# Mutating a minibinder against molybdopterin synthase

A tryptophan on a strand of the target offers a broad aromatic face to a binder, with a loop tyrosine and a helical methionine in the same site. The target is the catalytic subunit of molybdopterin synthase from Mortierellaceae, and the binder is a 72-residue miniprotein that meets it with two helices and a tail.

Target sequence: MKDIVKITADIISLDEIAKAVADPKAGAISTFSGTTRDNFEDKEVKTLAYEAYIPMAEKSIQSLITAARQKWDDLIHVAIVHKIGDCPVGETSVVIAVSSGHRVQGLEAVHWLIDELKVQVPIWKKEVYTNGGPDGTDGGEMWKANNTLP

Starting binder: SEELIRLKREYMRLVRRIERIFRRMEEYPEGDPEYRELRRQAREVVAKMEAKLEEITEVTRRDMENGEEEDY

Predicted starting complex, target first:
Amino acid sequence: MKDIVKITADIISLDEIAKAVADPKAGAISTFSGTTRDNFEDKEVKTLAYEAYIPMAEKSIQSLITAARQKWDDLIHVAIVHKIGDCPVGETSVVIAVSSGHRVQGLEAVHWLIDELKVQVPIWKKEVYTNGGPDGTDGGEMWKANNTLP
Amino acid sequence: SEELIRLKREYMRLVRRIERIFRRMEEYPEGDPEYRELRRQAREVVAKMEAKLEEITEVTRRDMENGEEEDY
Repeated sequence: MKDIVKITADIISLDEIAKAVADPKAGAISTFSGTTRDNFEDKEVKTLAYEAYIPMAEKSIQSLITAARQKWDDLIHVAIVHKIGDCPVGETSVVIAVSSGHRVQGLEAVHWLIDELKVQVPIWKKEVYTNGGPDGTDGGEMWKANNTLP
Repeated sequence: SEELIRLKREYMRLVRRIERIFRRMEEYPEGDPEYRELRRQAREVVAKMEAKLEEITEVTRRDMENGEEEDY
């Protein structure tokens, strides 16, 4: 049984992660892929970036996997891979992949894991405005889209 | 929510503090009294970060149960 925990600035590939949890004893691989979406209610263009204190975020993710294995006994391999840094609209921000003997426990575990990740893991979105705030930041935690602005 | 924003800001302040402590620890060998004092301080800051994260977790869970935030 493998637990794969990764926080990365690199592009996240659902296919590669699904292959990483494959096992001859698994009858199912259940996955969730989160992507950055465009919130059309605001007309300003926004870029999303993720920030974390990686050691504590990794510990929190591992604790979730450990707890999931106590709730479901049919899980074989579990992977959680999360983006850090810039994650523009349409890019994958998180993948959860679970291999299991049969589908029901894997699907239940994936659902529970993403809900708990949102609650417990300190990886948070930072909004980056294209026009910036005063002097281009609001307290130093904001990113600007540093393209040549008109 | 305003409560959640405030809590996250407080957590990030602790993160900046722990990072400063680790940078100072690099200035001393592990046997030095100053290194040991900095490690003690780091442990206190980590404990505060854990406590703050528990607060954030509780508020976030309450907000999600009410349908307040959607990050994914």

All structures here are computed, as is every judgment that binding rises, falls or holds; nothing is measured. Each step mutates the binder's parent sequence, meaning the best design so far.

## Step 1: T60K

Binder T60, in helix 2, rests against target V119. Is T60K predicted to hold the target more firmly than the parent sequence does?

Prediction: No, less firmly. The lysine keeps the V119 contact and hydrogen-bonds to the backbone of target K118, while binder T57 loses target Q120. These contacts do not clearly explain the decline, though a long, charged side chain may be awkward here. The mutation is dropped.

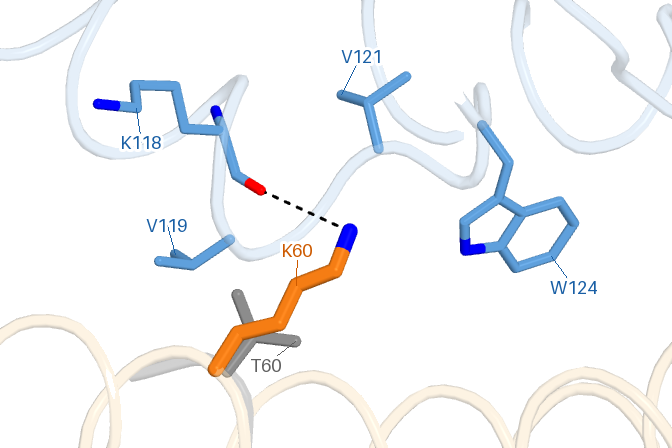
T60K near target K118 and V119, with the old side chain in gray, the new one in orange and target residues in blue. In every panel, a dashed line is a polar contact in that particular model; the text follows the consensus of the predictions, so the two can differ.

## Step 2: R61I and E70D

Binder R61, in helix 2, forms a salt bridge with target E116 and leans on V119. E70, in the tail, grazes target K118 and K125. If these mutations were the only differences, would predicted binding remain the same?

Prediction: No, it would decrease. The binder takes a different pose, with I61 against target Q70 and D70 lacking a steady partner. Losing the salt bridge is a plausible cause, but neither mutation is tested alone. Both are dropped.

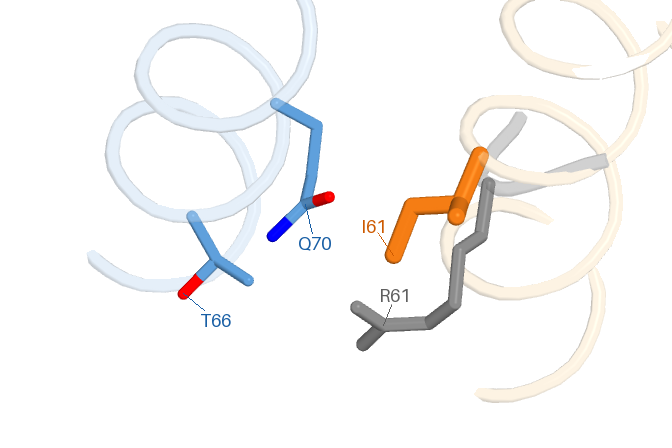
R61I near target T66 and Q70, with the old binder laid onto the new pose.

## Step 3: K8L and I56M

Binder K8 in helix 1 and I56 in helix 2 both lie against target W124. Is this variant a predicted gain or loss for binding?

Prediction: Seemingly a large loss. The binder cannot be placed with confidence, so there are no reliable new contacts. Changing both side chains may spoil the fit around the tryptophan, although their shares cannot be separated. The parent sequence stands.

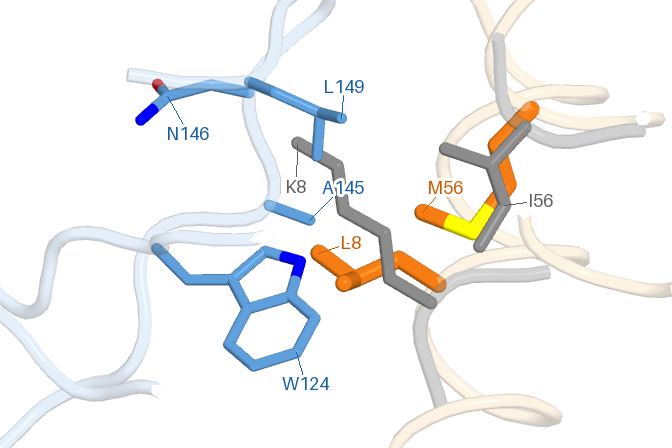
K8L and I56M with target W124, A145, N146 and L149.

## Step 4: Y11I and E69N

Binder Y11, in helix 1, spans target M56, P122 and W124, while tail residue E69 only brushes target K118. Are these mutations expected to reinforce the interaction?

Prediction: No, it is likely to be badly undermined. No trustworthy pose emerges. Y11I is the likelier cause, since isoleucine lacks the reach and flat face of tyrosine, but it is not isolated. Neither mutation is kept.

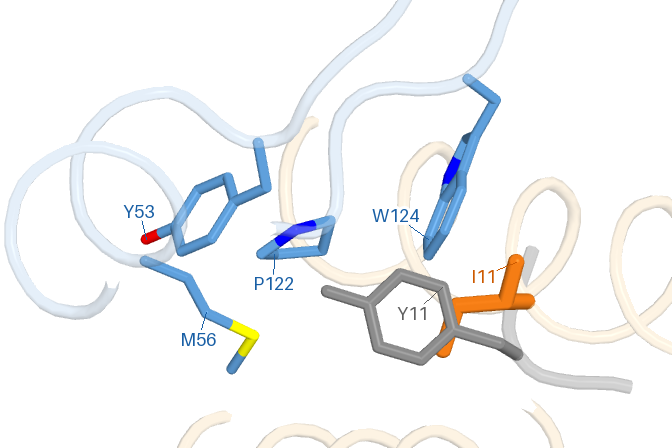
Y11I with target Y53, M56, P122 and W124.

## Step 5: V15A

Binder V15, in helix 1, touches target Y53. What is the computed binding verdict on V15A?

Prediction: Favorable, with stronger binding. Alanine still touches Y53, so the contacts alone do not explain the gain. It may give the ring more room, and it generally suits a helix better than valine. V15A joins the parent sequence.

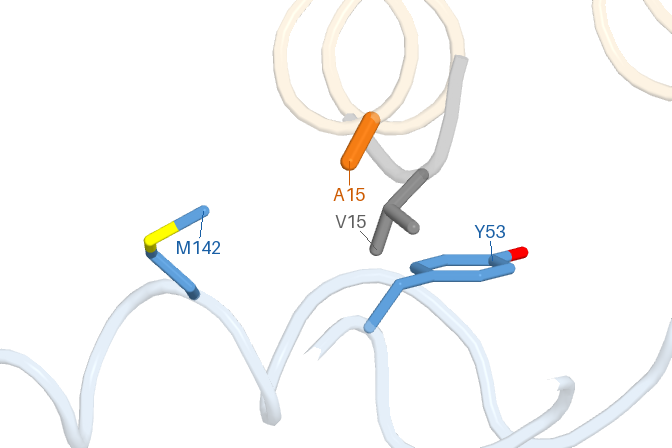
V15A with target Y53 and M142.

## Step 6: I56V

Binder I56, in helix 2, sits against target W124. Does I56V leave the target more firmly bound in the model?

Prediction: No, about as firmly. Valine keeps the W124 contact, and binder E50 picks up target M56. A shorter branched side chain apparently suffices, but the parent sequence keeps I56.

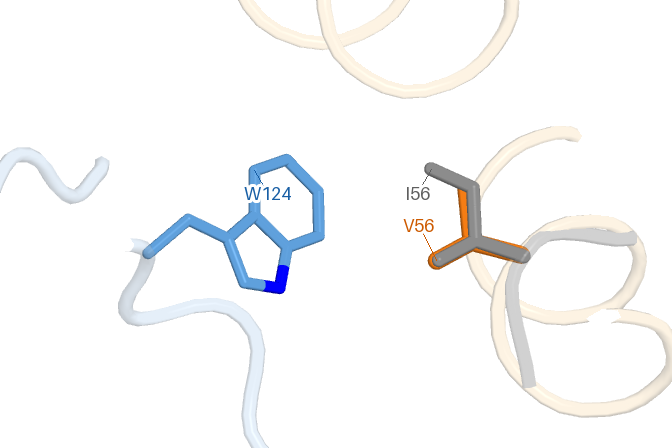
I56V beside target W124.

## Step 7: L53F

Binder L53, in helix 2, nestles against target M56 and P122. With L53F as the only difference, would computed binding stay the same?

Prediction: No, it would fall sharply. The phenylalanine leaves M56 and touches target Q120, V121, P122 and W124. The pose shifts, and binder E50 loses its salt bridge to target K59. The ring seems too bulky for the space leucine fills, and it is not kept.

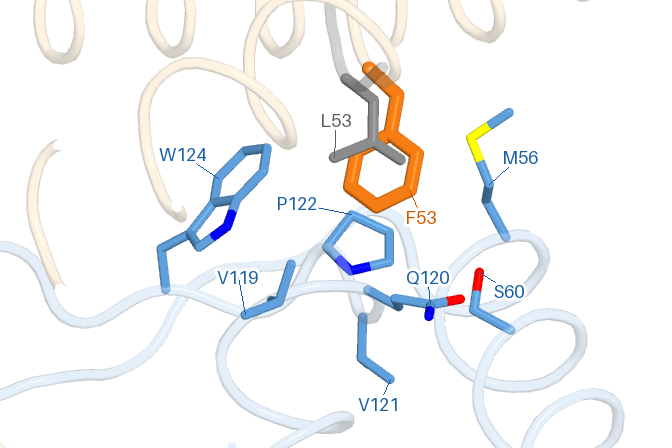
L53F among target M56, Q120, V121, P122 and W124.

## Step 8: F22E and V46I

Binder F22, in helix 1, touches target N146 and P150, and V46, in helix 2, also touches P150. Would you expect a gain or a loss in modelled binding?

Prediction: Seemingly a gain. In a shifted pose, E22 lies against target Y53 and hydrogen-bonds to it, I46 meets target Y53 and M56, and binder E50 also reaches M56. Pairing a polar partner with nonpolar cover plausibly suits the tyrosine, though the credit cannot be divided. Both mutations join the parent sequence.

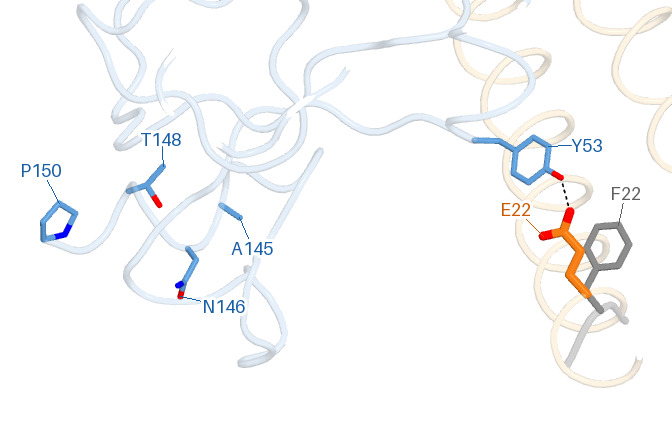
F22E with target Y53, N146 and P150.

## Step 9: K8R and E69A

Binder K8, in helix 1, lies on target W124, and E69 in the tail now has no steady partner. Is this pair predicted to reinforce the interaction?

Prediction: No, it is likely left as is. R8 stays on W124, and A69 makes no lasting contact. Binder T60 settles against target V119, while binder Y72 loses a backbone hydrogen bond to target K118. These small changes may offset each other, and neither mutation is kept.

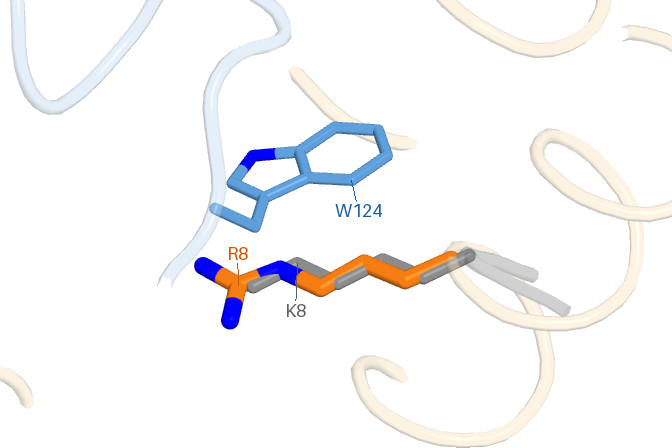
K8R beside target W124.

## Step 10: K8R

Here binder K8, the helix 1 neighbor of target W124, changes alone. What is the predicted verdict on binding?

Prediction: Indifferent, with no real change. Arginine keeps the contact, probably because either long, positively charged side chain can lie along an aromatic face. K8 stays.

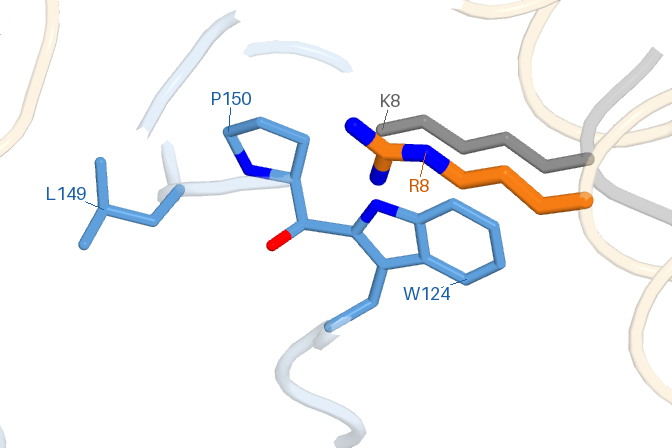
K8R with target W124, L149 and P150.

## Step 11: I5R

Binder I5, early in helix 1, has no stable target contact. Is I5R expected to tighten the hold on the target?

Prediction: No, the hold is about as firm. Arginine just skims target A145; binder T60 gains target V119, and binder T57 loses target Q120. The position seems too peripheral to matter much, and I5 stays.

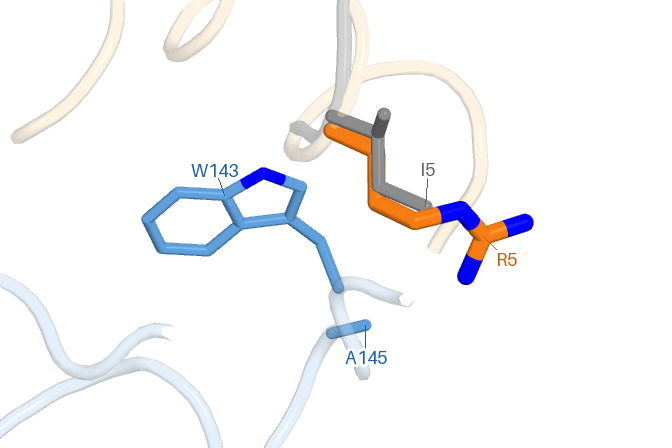
I5R near target W143 and A145.

## Step 12: M64V

Binder M64, late in helix 2, touches target V119. If only M64V differed, would predicted binding remain the same?

Prediction: Yes, roughly the same. Valine has no steady contact, but binder T60 meets V119 and binder I5 meets target A145. The methionine contact looks dispensable or easily replaced. The parent sequence is unchanged.

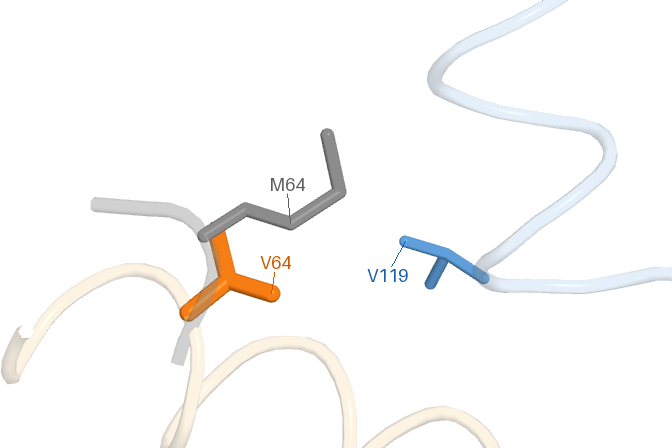
M64V near target V119.

## Step 13: T57I and E68L

Binder T57, in helix 2, rests on target V119 and Q120, while tail residue E68 has no regular partner. Is this variant a computed gain or loss for binding?

Prediction: Seemingly neither; a wash. I57 keeps the same neighbors, and L68 finds none. Binder T60 gains V119, while binder Y72 loses its hydrogen bond to target H82. The added nonpolar surface seems to buy little, and both mutations are dropped.

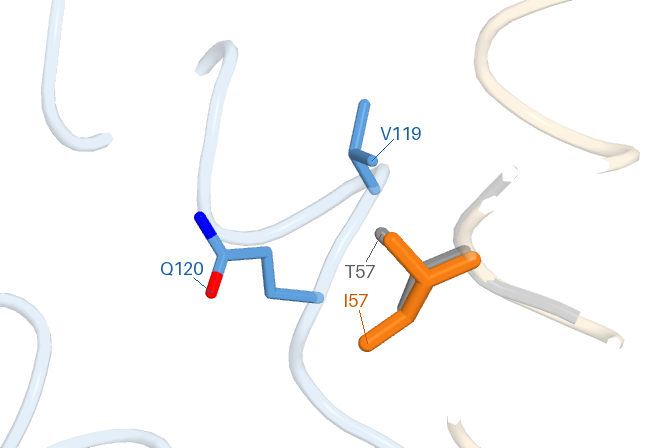
T57I beside target V119 and Q120.

## Step 14: E22A and L53S

Binder E22, in helix 1, touches and hydrogen-bonds to target Y53. Binder L53, in helix 2, meets target M56 and P122. Should these mutations reinforce the modelled interaction?

Prediction: No, they likely undermine it. A22 loses its partner, and S53 only grazes target Q120 and P122. The pose shifts, and binder T57 gains a hydrogen bond to the backbone of target V119. Either the missing bond to Y53 or the lost nonpolar bulk could be responsible. The parent sequence stands.

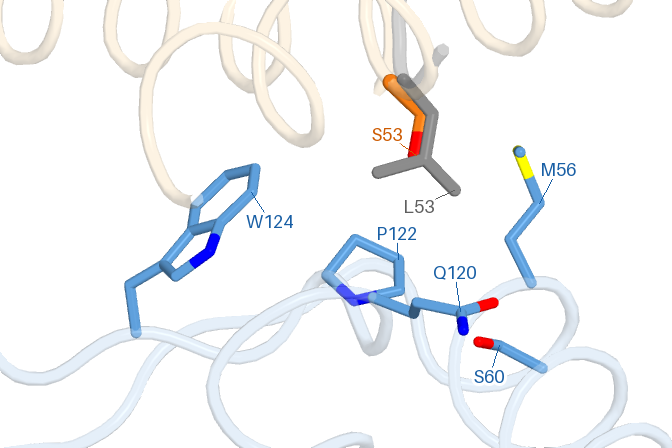
L53S with target M56, Q120 and P122.

## Step 15: I18L

Binder I18, in helix 1, lies against target Y53. What is the computed verdict on I18L?

Prediction: Indifferent, with binding much the same. Leucine keeps the Y53 contact, although binder T57 loses target Q120. Either isomer appears able to cover the ring, and I18 stays.

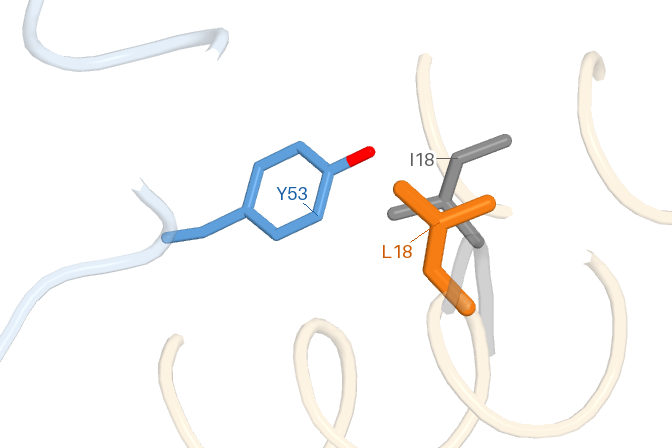
I18L beside target Y53.

## Step 16: T60V

Binder T60, in helix 2, now only brushes target K118 and V119. Is T60V predicted to bind more firmly than the parent sequence?

Prediction: No, about as firmly. Valine sits against V119, while binder T57 loses target Q120. Given the earlier lysine result, the position seems to prefer a compact, uncharged side chain. T60 stays.

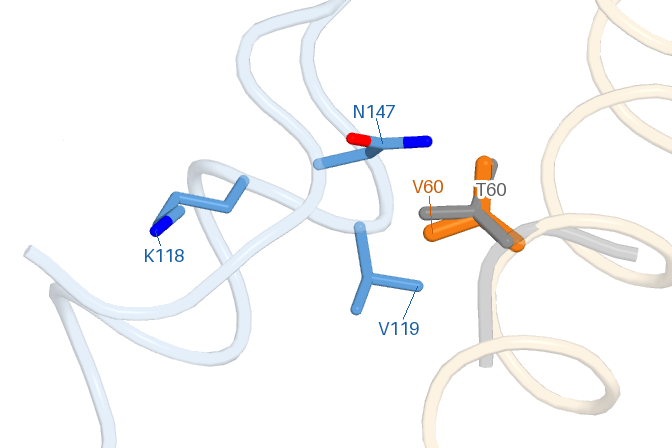
T60V near target K118 and V119.

## Step 17: L53F and Y72Q

Binder L53, in helix 2, touches target M56 and P122. Y72, ending the tail, sits among target F32, Y50, V94, I114, L117 and K118, with a hydrogen bond to H82 and a backbone one to K118. With these mutations, would predicted binding remain the same?

Prediction: No, it would drop steeply. F53 again meets target Q120 through P122 and W124, and Q72 leaves the pocket for target P150. Binder T60 gains V119, but binder E50, T57 and D71 lose target K59, Q120 and K125, respectively. L53F alone already causes a large predicted loss, so the cost of Y72Q is unknown. Neither is kept.

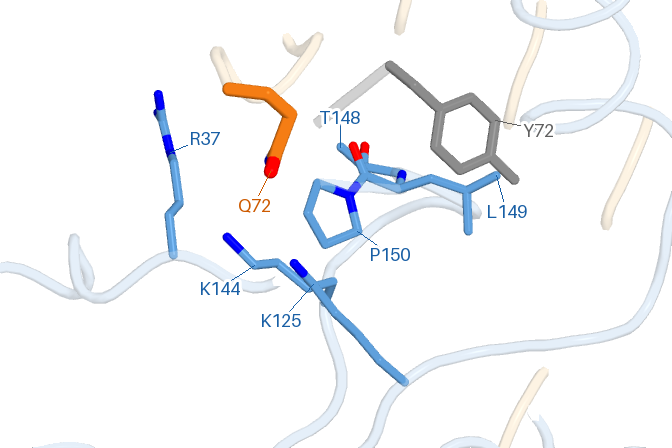
Y72Q with target K125 and P150, with the old binder laid onto the new pose.

## The resulting design

The best design carries V15A, F22E and V46I. It is predicted to bind far better than the starting binder, with a confidently modelled interface.

Final binder: SEELIRLKREYMRLARRIERIERRMEEYPEGDPEYRELRRQAREVIAKMEAKLEEITEVTRRDMENGEEEDY

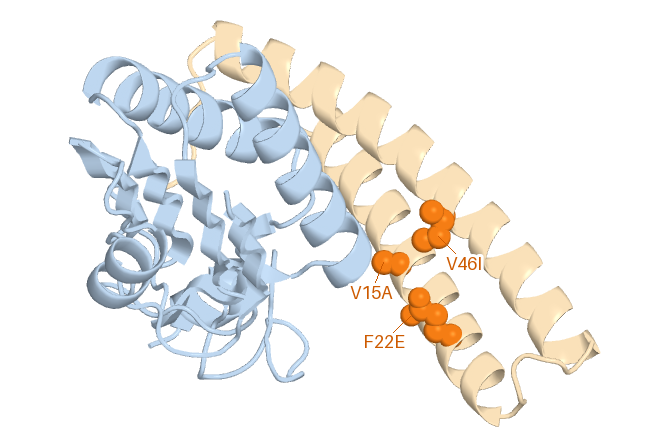
The whole final complex, with the target in pale blue, the binder in pale orange and the side chains that differ from the start as orange spheres.

## What this target wants

The predictions favor close nonpolar packing across target M56, P122 and W124. Binder position 53 does best with leucine, and phenylalanine is the clearest thing to avoid. The models also favor keeping Y11, lysine or arginine at 8, and isoleucine or valine at 56, although the evidence against alternatives comes from paired mutations.

Around target Y53, they favor a small alanine at binder position 15, isoleucine or leucine at 18, and the combination of hydrogen-bonding E22 with nonpolar I46.

The favored design also keeps salt bridges from binder E50, R61 and D71 to target K59, E116 and K125, respectively, and tucks binder Y72 into a largely nonpolar pocket beside target H82. None of these is tested alone. Binder position 60 is predicted to suit threonine or valine better than lysine, while positions 5, 57, 64, 68 and 69 can accept some change with little computed effect.